# A minibinder against the lysine N-acyltransferase MbtK

The starting design is a 69-residue, three-helix minibinder that meets MbtK mainly through helices 1 and 3. All structures and effects described here come from computational prediction, not from experiment.

Target sequence: MRHRIRFIRAEYERDVQLVHKWMQEEYVHPFWHLNIPFPAFEKHFYQAIHDPHQTLYLGTIDGTPMSYFEAYNVKGDIIESYYEPSPHDQGIHLLIGEPDYVGKGFAAPLLQAMTAFQFEQNKRTEKIVAEPDIRNEKMIHVFEKCGFERVKPVTLPDKTGLLMFCDRERFERKYNHDAVQQAK

Starting binder: MSEEFIKRIEEYVKKLVEKYKGGNKEALEEFLKQAKELLEKYMNGEISNRQFLRQFKKILRSFLEKLKQ

Predicted structure:
């Protein structure tokens, strides 16, 4: 049975408790570092939602919210100093939140769907970038399955990340037939 | 805010100080003042992790440009 993937814009009042719960999970907090008291998380999430440099989403599987995405503009972001960006490059961070969906193969199809969505939102975007923690081998593998290629380690102020690129042309060649068939 | 995030930023700043301690003292002192002010905003919940990083990039870029002068 194929699962229906949808993305909804994160909303502060609706989502703050759920996303805070996900940040407490053992498979989330070593990389996100937001397993902090709820009053502090409320302030963080409020600021993150109202940040015009990014758009936050929940990913749903068959109507169940279970994942969280931060889609950001590379221009102005810390990562722009680590390579030569094109003007419309976008970035992505994600987590699987609900425990029942962890380790069951949902991350790759969710990331592929978000990647396609980001390319559709701006036809000028030439690539989408990611910088997962370099120790996070499982997430790096998920990115590779979705058409991201390893570029180089980057020493960011808060982590050592692995810069990875997903080129539009390469992504469309690899997944163009799948997108056409799903639309039909 | 996140204690781990703060710890990592402080470690990064410490490495910058070690790398540039023999250089432009005034630029380094200005950078450290700005980094301290930015960390205070973060600790007060006035900015998120990502907002911190964008502002940190700006003060770091300004500092590195002054090293070229």
């Amino acid at each position: 049975m194929r699962h229906r993937i949808r993305f909804i814009r994160a909303e502060y009042e609706r989502d703050v408790q759920l996303v805070h719960k996900w940040m407490q999970e053992e498979y989330v907090h070593p990389f996100w570092h937001l397993n902090i008291p709820f009053p502090a998380f409320e302030k963080h999430f409020y600021q993150a939602i109202h940040d015009p440099h990014q758009t936050l989403y929940l990913g749903t599987i068959d109507g169940t919210p279970m994942s969280y995405f931060e889609a950001y503009n590379v221009k102005g972001d810390i990562i722009e100093s680590y390579y030569e960006p094109s003007p419309h490059d976008q970035g992505i961070h994600l987590l699987i939140g609900e425990p029942d969906y962890v380790g069951k193969g949902f991350a790759a199809p969710l990331l592929q769907a978000m990647t396609a969505f980001q390319f559709e939102q701006n036809k000028r975007t030439e690539k989408i970038v990611a910088e997962p923690d370099i120790r996070n081998e499982k997430m790096i593998h998920v990115f590779e399955k979705c058409g991201f290629e390893r570029v180089k380690p980057v020493t960011l102020p808060d982590k050592t990340g692995l810069l990875m690129f997903c080129d539009r042309e390469r992504f469309e060649r690899k997944y163009n037939h799948d997108a056409v068939q799903q639309a039909k | 805010m996140s204690e781990e995030f703060i710890k990592r930023i402080e470690e990064y700043v410490k490495k910058l100080v070690e790398k540039y301690k023999g250089g432009n003292k005034e630029a380094l002192e200005e950078f450290l003042k700005q980094a301290k002010e930015l960390l205070e905003k973060y600790m007060n919940g006035e900015i998120s992790n990502r907002q911190f990083l964008r502002q940190f990039k700006k003060i770091l870029r300004s500092f590195l440009e002054k090293l070229k002068q």

On helix 1, Phe5, Arg8, Ile9 and Tyr12 lie along the target's Leu156–Pro157–Asp158 stretch, whose loop is also met by Leu53 and Phe56 of helix 3. Helix 3 makes the salt bridges too: Arg50 to the target's Asp77 and Glu131, Arg54 to its Asp51, and Lys57 and Arg61 to its Glu80. The binder's N-terminus rests near the target's His33, Ala40 and His44.

Each mutant is built on the best design so far, the reference, and compared with it. Substituted residues are always the binder's.

## Helix 3 and its approach

The first mutant has aspartate in place of Ser2, asparagine in place of Arg50 and valine in place of Leu53, and it is predicted to bind far less strongly. No reliable pose emerges. Shortening the two helix 3 residues plausibly costs Arg50's salt bridges and Leu53's reach to the target's Ile78, Pro157 and Asp158.

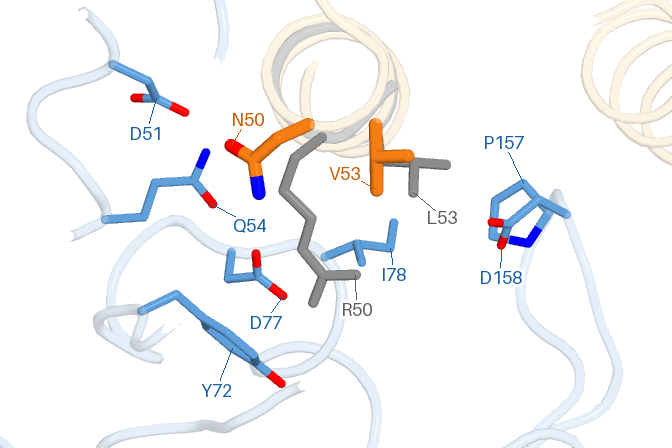
Asn50 and Val53 laid onto the reference pose near the target's Asp77, Ile78 and Pro157, with old side chains gray, new ones orange and target residues blue. In every panel, a dashed line is a polar contact in that particular model; some don't hold up in repeat predictions, and the text doesn't count them.

With valine in place of Arg50 and asparagine in place of Arg54, the next mutant is a weaker predicted binder than the reference. Both salt-bridging arginines are gone, and it docks differently: Val50 lies against the target's Leu34, Ile36 and His44, while Asn54 hydrogen-bonds to His44 and Gln47. The arginines may therefore help set the orientation.

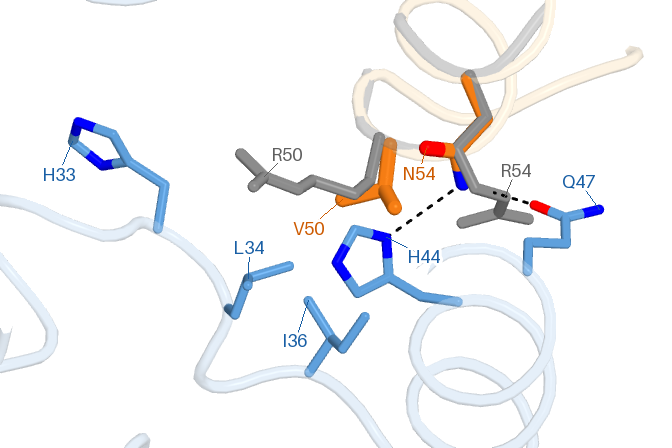
Val50 and Asn54 near the target's Leu34, Ile36, His44 and Gln47, with the old binder laid onto the new pose.

Phenylalanine in place of Asn44, with valine in place of Ile47, is expected to be highly detrimental. These positions, in helix 2 and the following loop, only graze the target's Lys43 and Gln47. The pose changes and neither new residue keeps a steady contact, but such small losses hardly explain the result.

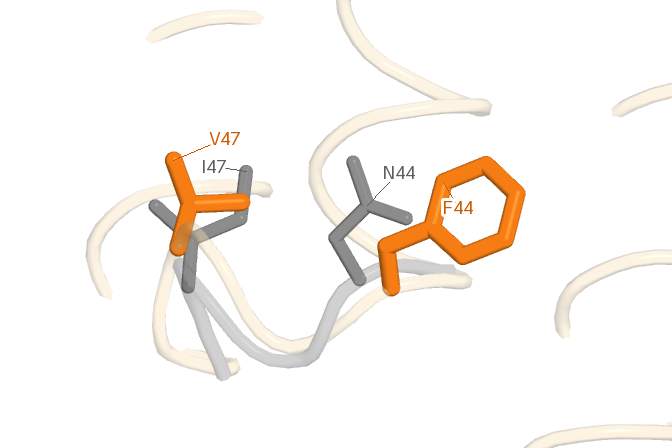
Phe44 and Val47, with the old binder laid onto the new pose and no target residue near enough to draw.

For tyrosine in place of Phe5, glutamine in place of Asn49 and histidine in place of Gln51, the prediction is greatly weakened binding. The original residues rest on the target's Asp158, His44, and Gln47 with Asp51, respectively. The mutant's placement is too uncertain to show which change matters.

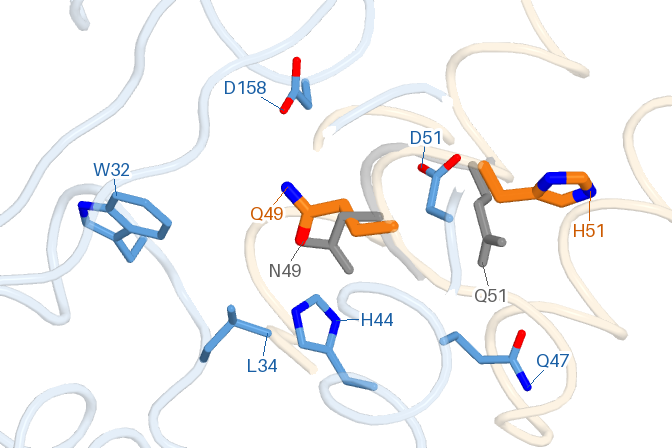
Gln49 and His51 laid onto the reference pose near the target's Trp32, His44, Gln47 and Asp51.

## Around the target's His33 and Pro157

A mutant with leucine in place of Arg8, glutamine in place of Asn49 and tyrosine in place of Phe56 may well bind more tightly, the model suggests, and becomes the reference. Leu8 keeps the contact with the target's Asp158, adds His33, and removes a positive charge near its Arg135. Gln49, one methylene longer than asparagine, still touches His44 but also reaches Leu34 and hydrogen-bonds to the Trp32 backbone. Tyr56 stays on Pro157. Less repulsion and longer reach could both contribute, although Gln49 was also in the preceding mutant, so it is no guarantee.

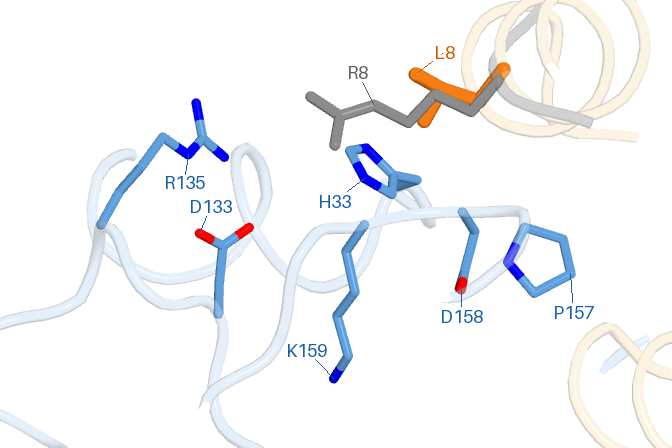
Leucine in place of Arg8, near the target's His33, Arg135 and Asp158.

Lysine in place of Tyr12, threonine in place of Ile47 and leucine in place of Gln51 give a mutant predicted to bind much less strongly. It finds no convincing pose. Lysine lacks the ring that covers the target's Leu156 and Pro157, and leucine puts a nonpolar group beside its Asp51; either could hurt.

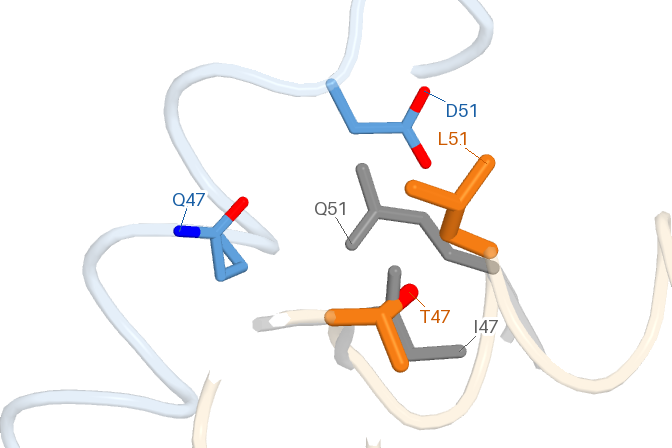
Leu51 and Thr47 laid onto the reference pose beside the target's Gln47 and Asp51.

With arginine in place of Lys7, alanine in place of Val17 and threonine in place of Ser48, the mutant is computed to be roughly equivalent to the reference, which stays. The two helix 1 positions have no steady contact before or after. In the loop, Thr48 extends serine's contact with the target's Ala48 to His44 and Gln47, with no evident net gain.

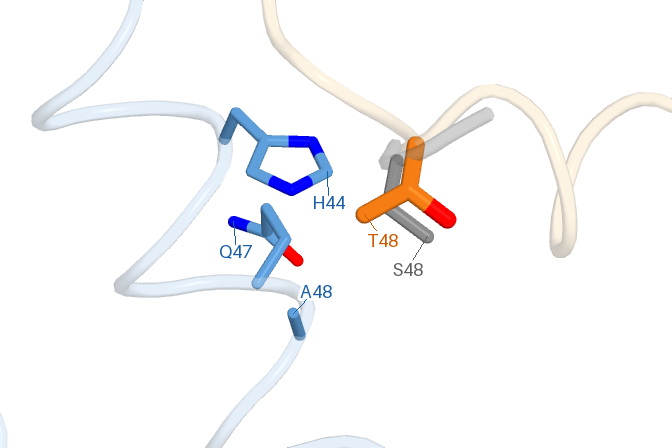
Threonine in place of Ser48, beside the target's His44, Gln47 and Ala48.

## The target's acidic patch and its neighbors

Leucine in place of Ile47, with glycine in place of Lys57, is predicted to benefit binding, and both substitutions are carried forward. Leu47 only brushes the target's Gln47, as isoleucine did. Gly57, in helix 3, gives up a salt bridge to the target's Glu80 and a hydrogen bond to the Gly76 backbone, and hardly touches Ile78. Meanwhile the binder's Arg50 trades Asp77 and Glu131 for Glu70, coming near Lys159. The contacts do not explain the gain, though Lys57's bridge appears dispensable.

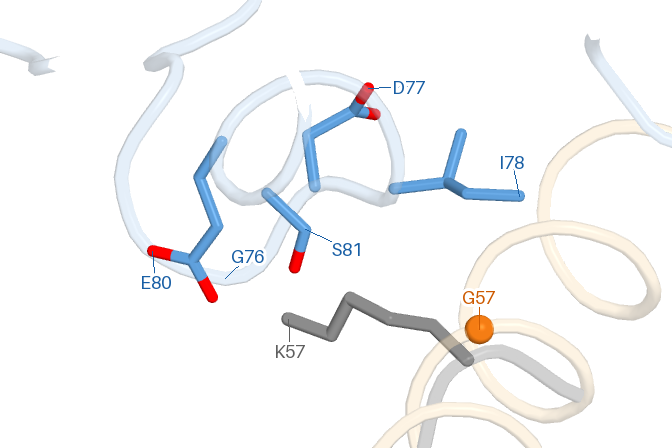
Glycine in place of Lys57, near the target's Gly76, Ile78 and Glu80.

For glutamine in place of Ser2, tryptophan in place of Gln49 and alanine in place of Gly57, the computed verdict is much weaker binding. No pose is dependable. An indole may be too bulky for Gln49's site by the target's Trp32, Leu34 and His44, and Ser2's hydrogen bond to the His33 backbone is also at stake.

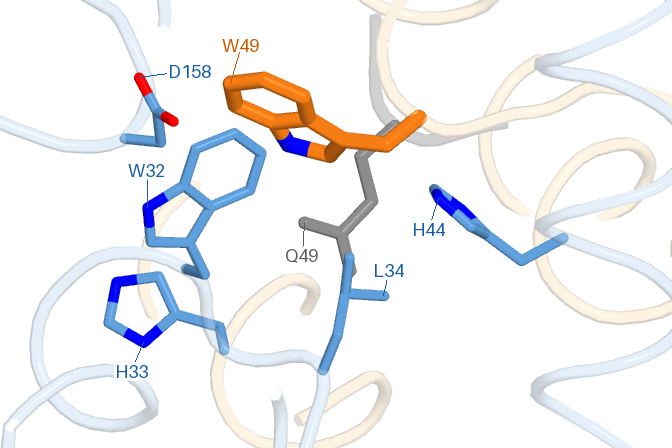
Trp49 laid onto the reference pose near the target's Trp32, Leu34 and His44.

The mutant with arginine in place of Tyr12, alanine in place of Arg54 and glutamate in place of Arg61 is expected to bind far less tightly. It too lacks a credible pose. Besides losing the Tyr12 ring, it removes the charge paired with the target's Asp51 and reverses the one paired with its Glu80, a poor match for an acidic surface.

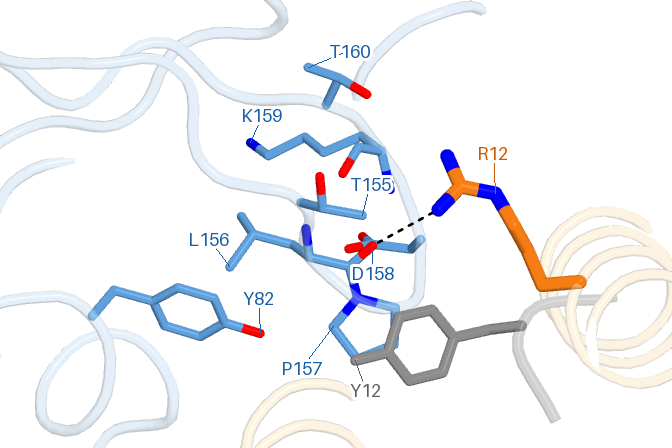
Arginine in place of Tyr12, near the target's Tyr82, Leu156 and Pro157.

Glutamine in place of Ser48, leucine in place of Gln49 and histidine in place of Arg61 yield a mutant that probably binds far less strongly in the model. The binder shifts, carrying Gln48 to the target's Ile36 and Ala40, and Leu49 to its His33 and Asp158. His61 hydrogen-bonds to Gly76 and Glu80, but the salt bridge is gone, as are the hydrogen bonds from Gln49 and Ser2 to the target's backbone.

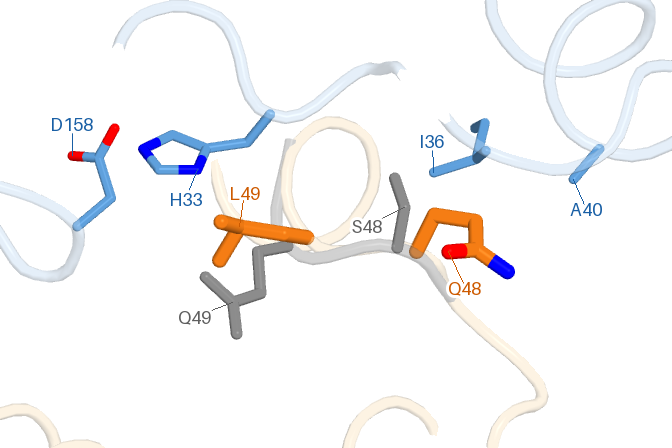
Leu49 and Gln48 near the target's His33, Ile36, Ala40 and Asp158, with the old binder laid onto the new pose.

## Between the target's Asp51 and Asp158

With proline in place of Gln51 and tyrosine in place of Leu53, the mutant is a far weaker predicted binder, and its pose is uncertain. Proline removes a backbone NH and may distort helix 3, while tyrosine may crowd the target's Pro157 and Asp158, where leucine fits.

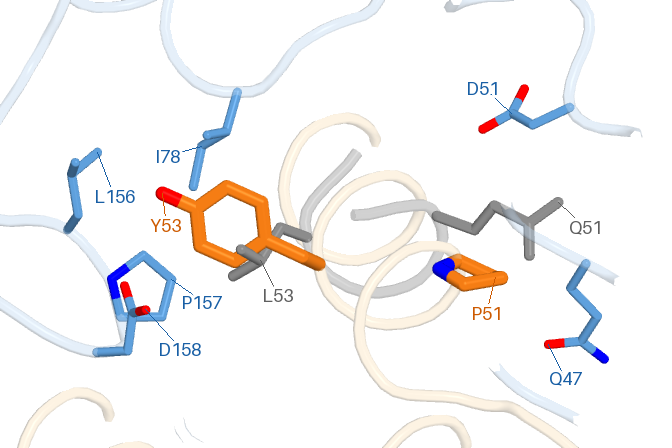
Tyr53 and Pro51 near the target's Gln47, Asp51, Pro157 and Asp158.

Asparagine in place of Leu8, with phenylalanine in place of Gln51, is expected to be strongly detrimental. Asn8 loses the target's His33 and only skims Pro157 and Asp158, and the binder's Met1 and Ser2 lose contacts too. Phe51 keeps glutamine's partners and adds the target's Ala48, so a looser helix 1 is one plausible cause.

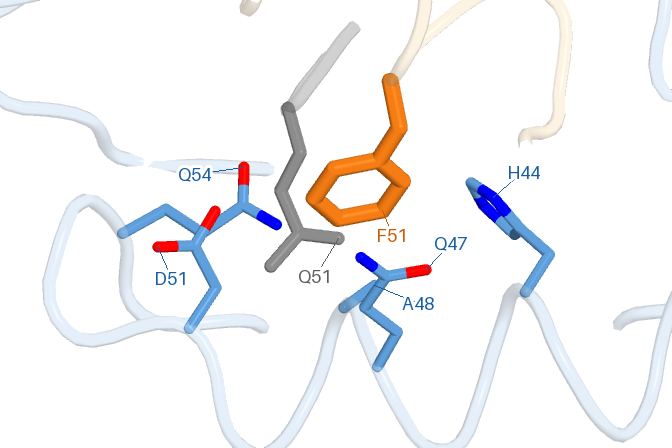
Phenylalanine in place of Gln51, near the target's Gln47, Ala48 and Asp51.

For leucine in place of Tyr12 and glutamate in place of Leu53, the prediction is weakened binding. Leu12 still touches the target's Pro157 but no longer Leu156. Glu53 also stays on Pro157, while bringing a negative charge beside Asp158. Lost coverage and repulsion may both count.

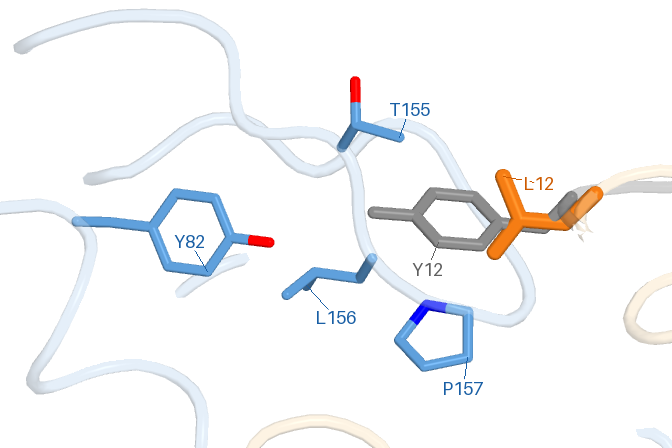
Leucine in place of Tyr12, near the target's Leu156 and Pro157.

A mutant with threonine in place of Gln49 and lysine in place of Leu53 is modelled as binding much less tightly. Lys53 does form a salt bridge with the target's Asp158, but it leaves Pro157 for Ile78 and approaches the positive Lys159. The short Thr49 loses the Trp32 hydrogen bond and scarcely reaches Leu34 and His44. The new ion pair apparently cannot compensate.

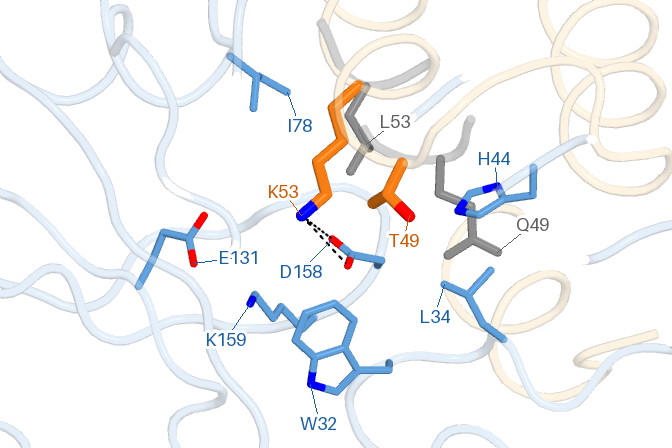
Lys53 and Thr49 near the target's Trp32, His44, Asp158 and Lys159.

Tyrosine in place of Asn44 and glutamate in place of Gly45 give a mutant predicted to bind less strongly. Tyr44 makes no lasting contact. Glu45 turns a glancing touch into a salt bridge with the target's Lys43 and a backbone hydrogen bond to its Gln47, but the binder's Ser48 and Met1 lose packing. Perhaps this loop needs glycine's backbone freedom.

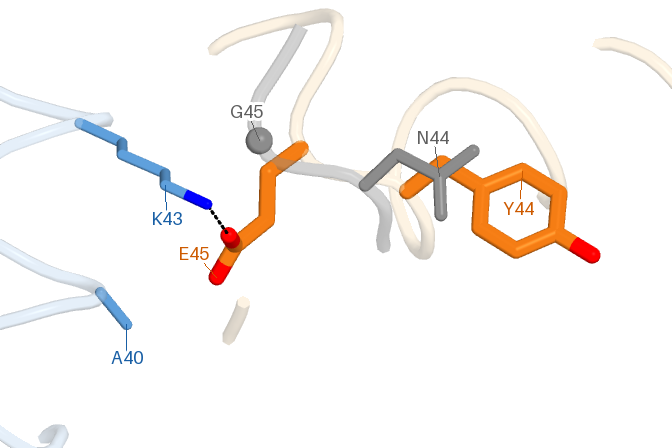
Glu45 and Tyr44 near the target's Ala40 and Lys43.

With phenylalanine in place of Tyr12, isoleucine in place of Leu47 and aspartate in place of Gln51, the mutant is computed to be a much weaker binder. Phe12 keeps the target's Leu156 and Pro157 and adds Thr155, and position 47 remains marginal. The likeliest culprit is the new aspartate, which swaps glutamine's packing for repulsion from the target's own Asp51.

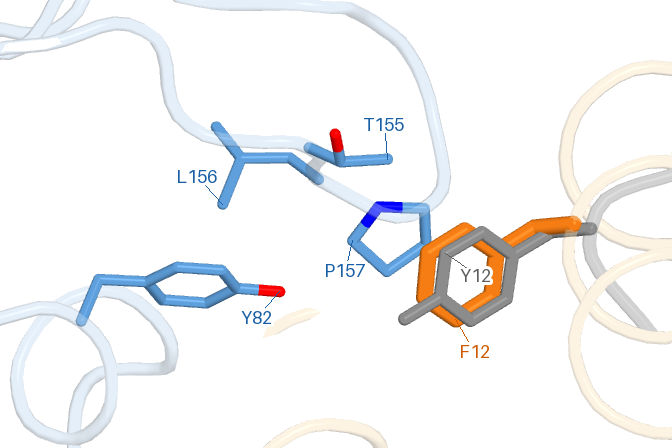
Phenylalanine in place of Tyr12, near the target's Thr155, Leu156 and Pro157.

Phenylalanine in place of Leu53, with methionine in place of Arg54, is predicted to be very detrimental, and no trustworthy pose results. The ring may crowd the target's Pro157 loop, and methionine, though long, cannot replace arginine's salt bridge to the target's Asp51.

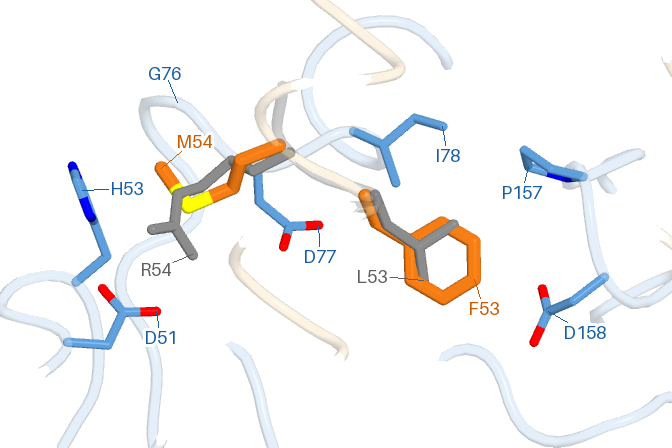
Met54 and Phe53 near the target's Asp51, His53, Pro157 and Asp158.

## What MbtK wants from a binder

The best design carries Leu8, Leu47, Gln49, Tyr56 and Gly57. It has a confidently modelled interface and is predicted to bind far better than the start.

Final binder: MSEEFIKLIEEYVKKLVEKYKGGNKEALEEFLKQAKELLEKYMNGELSQRQFLRQYGKILRSFLEKLKQ

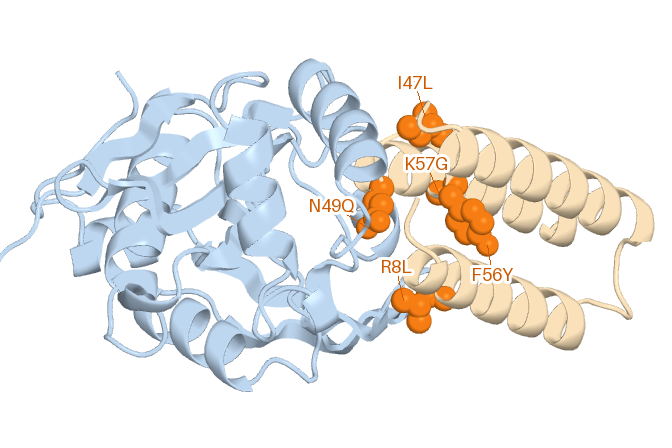
The final complex, with the target pale blue, the binder pale orange and side chains that differ from the start as orange spheres.

No substitution was tried singly, so the preferences are inferences. The predictions favor a largely nonpolar cover for the target's Leu156–Asp158 stretch, supplied by the binder's Phe5, Leu8, Ile9, Tyr12, Leu53 and Tyr56. Every mutant that replaces Tyr12 or Leu53 fares worse. They also favor arginines at binder positions 50, 54 and 61, facing the target's Glu70, Asp51 and Glu80. Glutamine suits position 49, where it reaches the target's Trp32 backbone, and position 51, where it lies neutral beside the target's Asp51. Position 57 needs no side chain.

The predictions argue against acids facing the target's Asp51, Glu80 or Asp158, against larger or charged residues at binder position 53, and against adding a salt bridge at the expense of existing packing.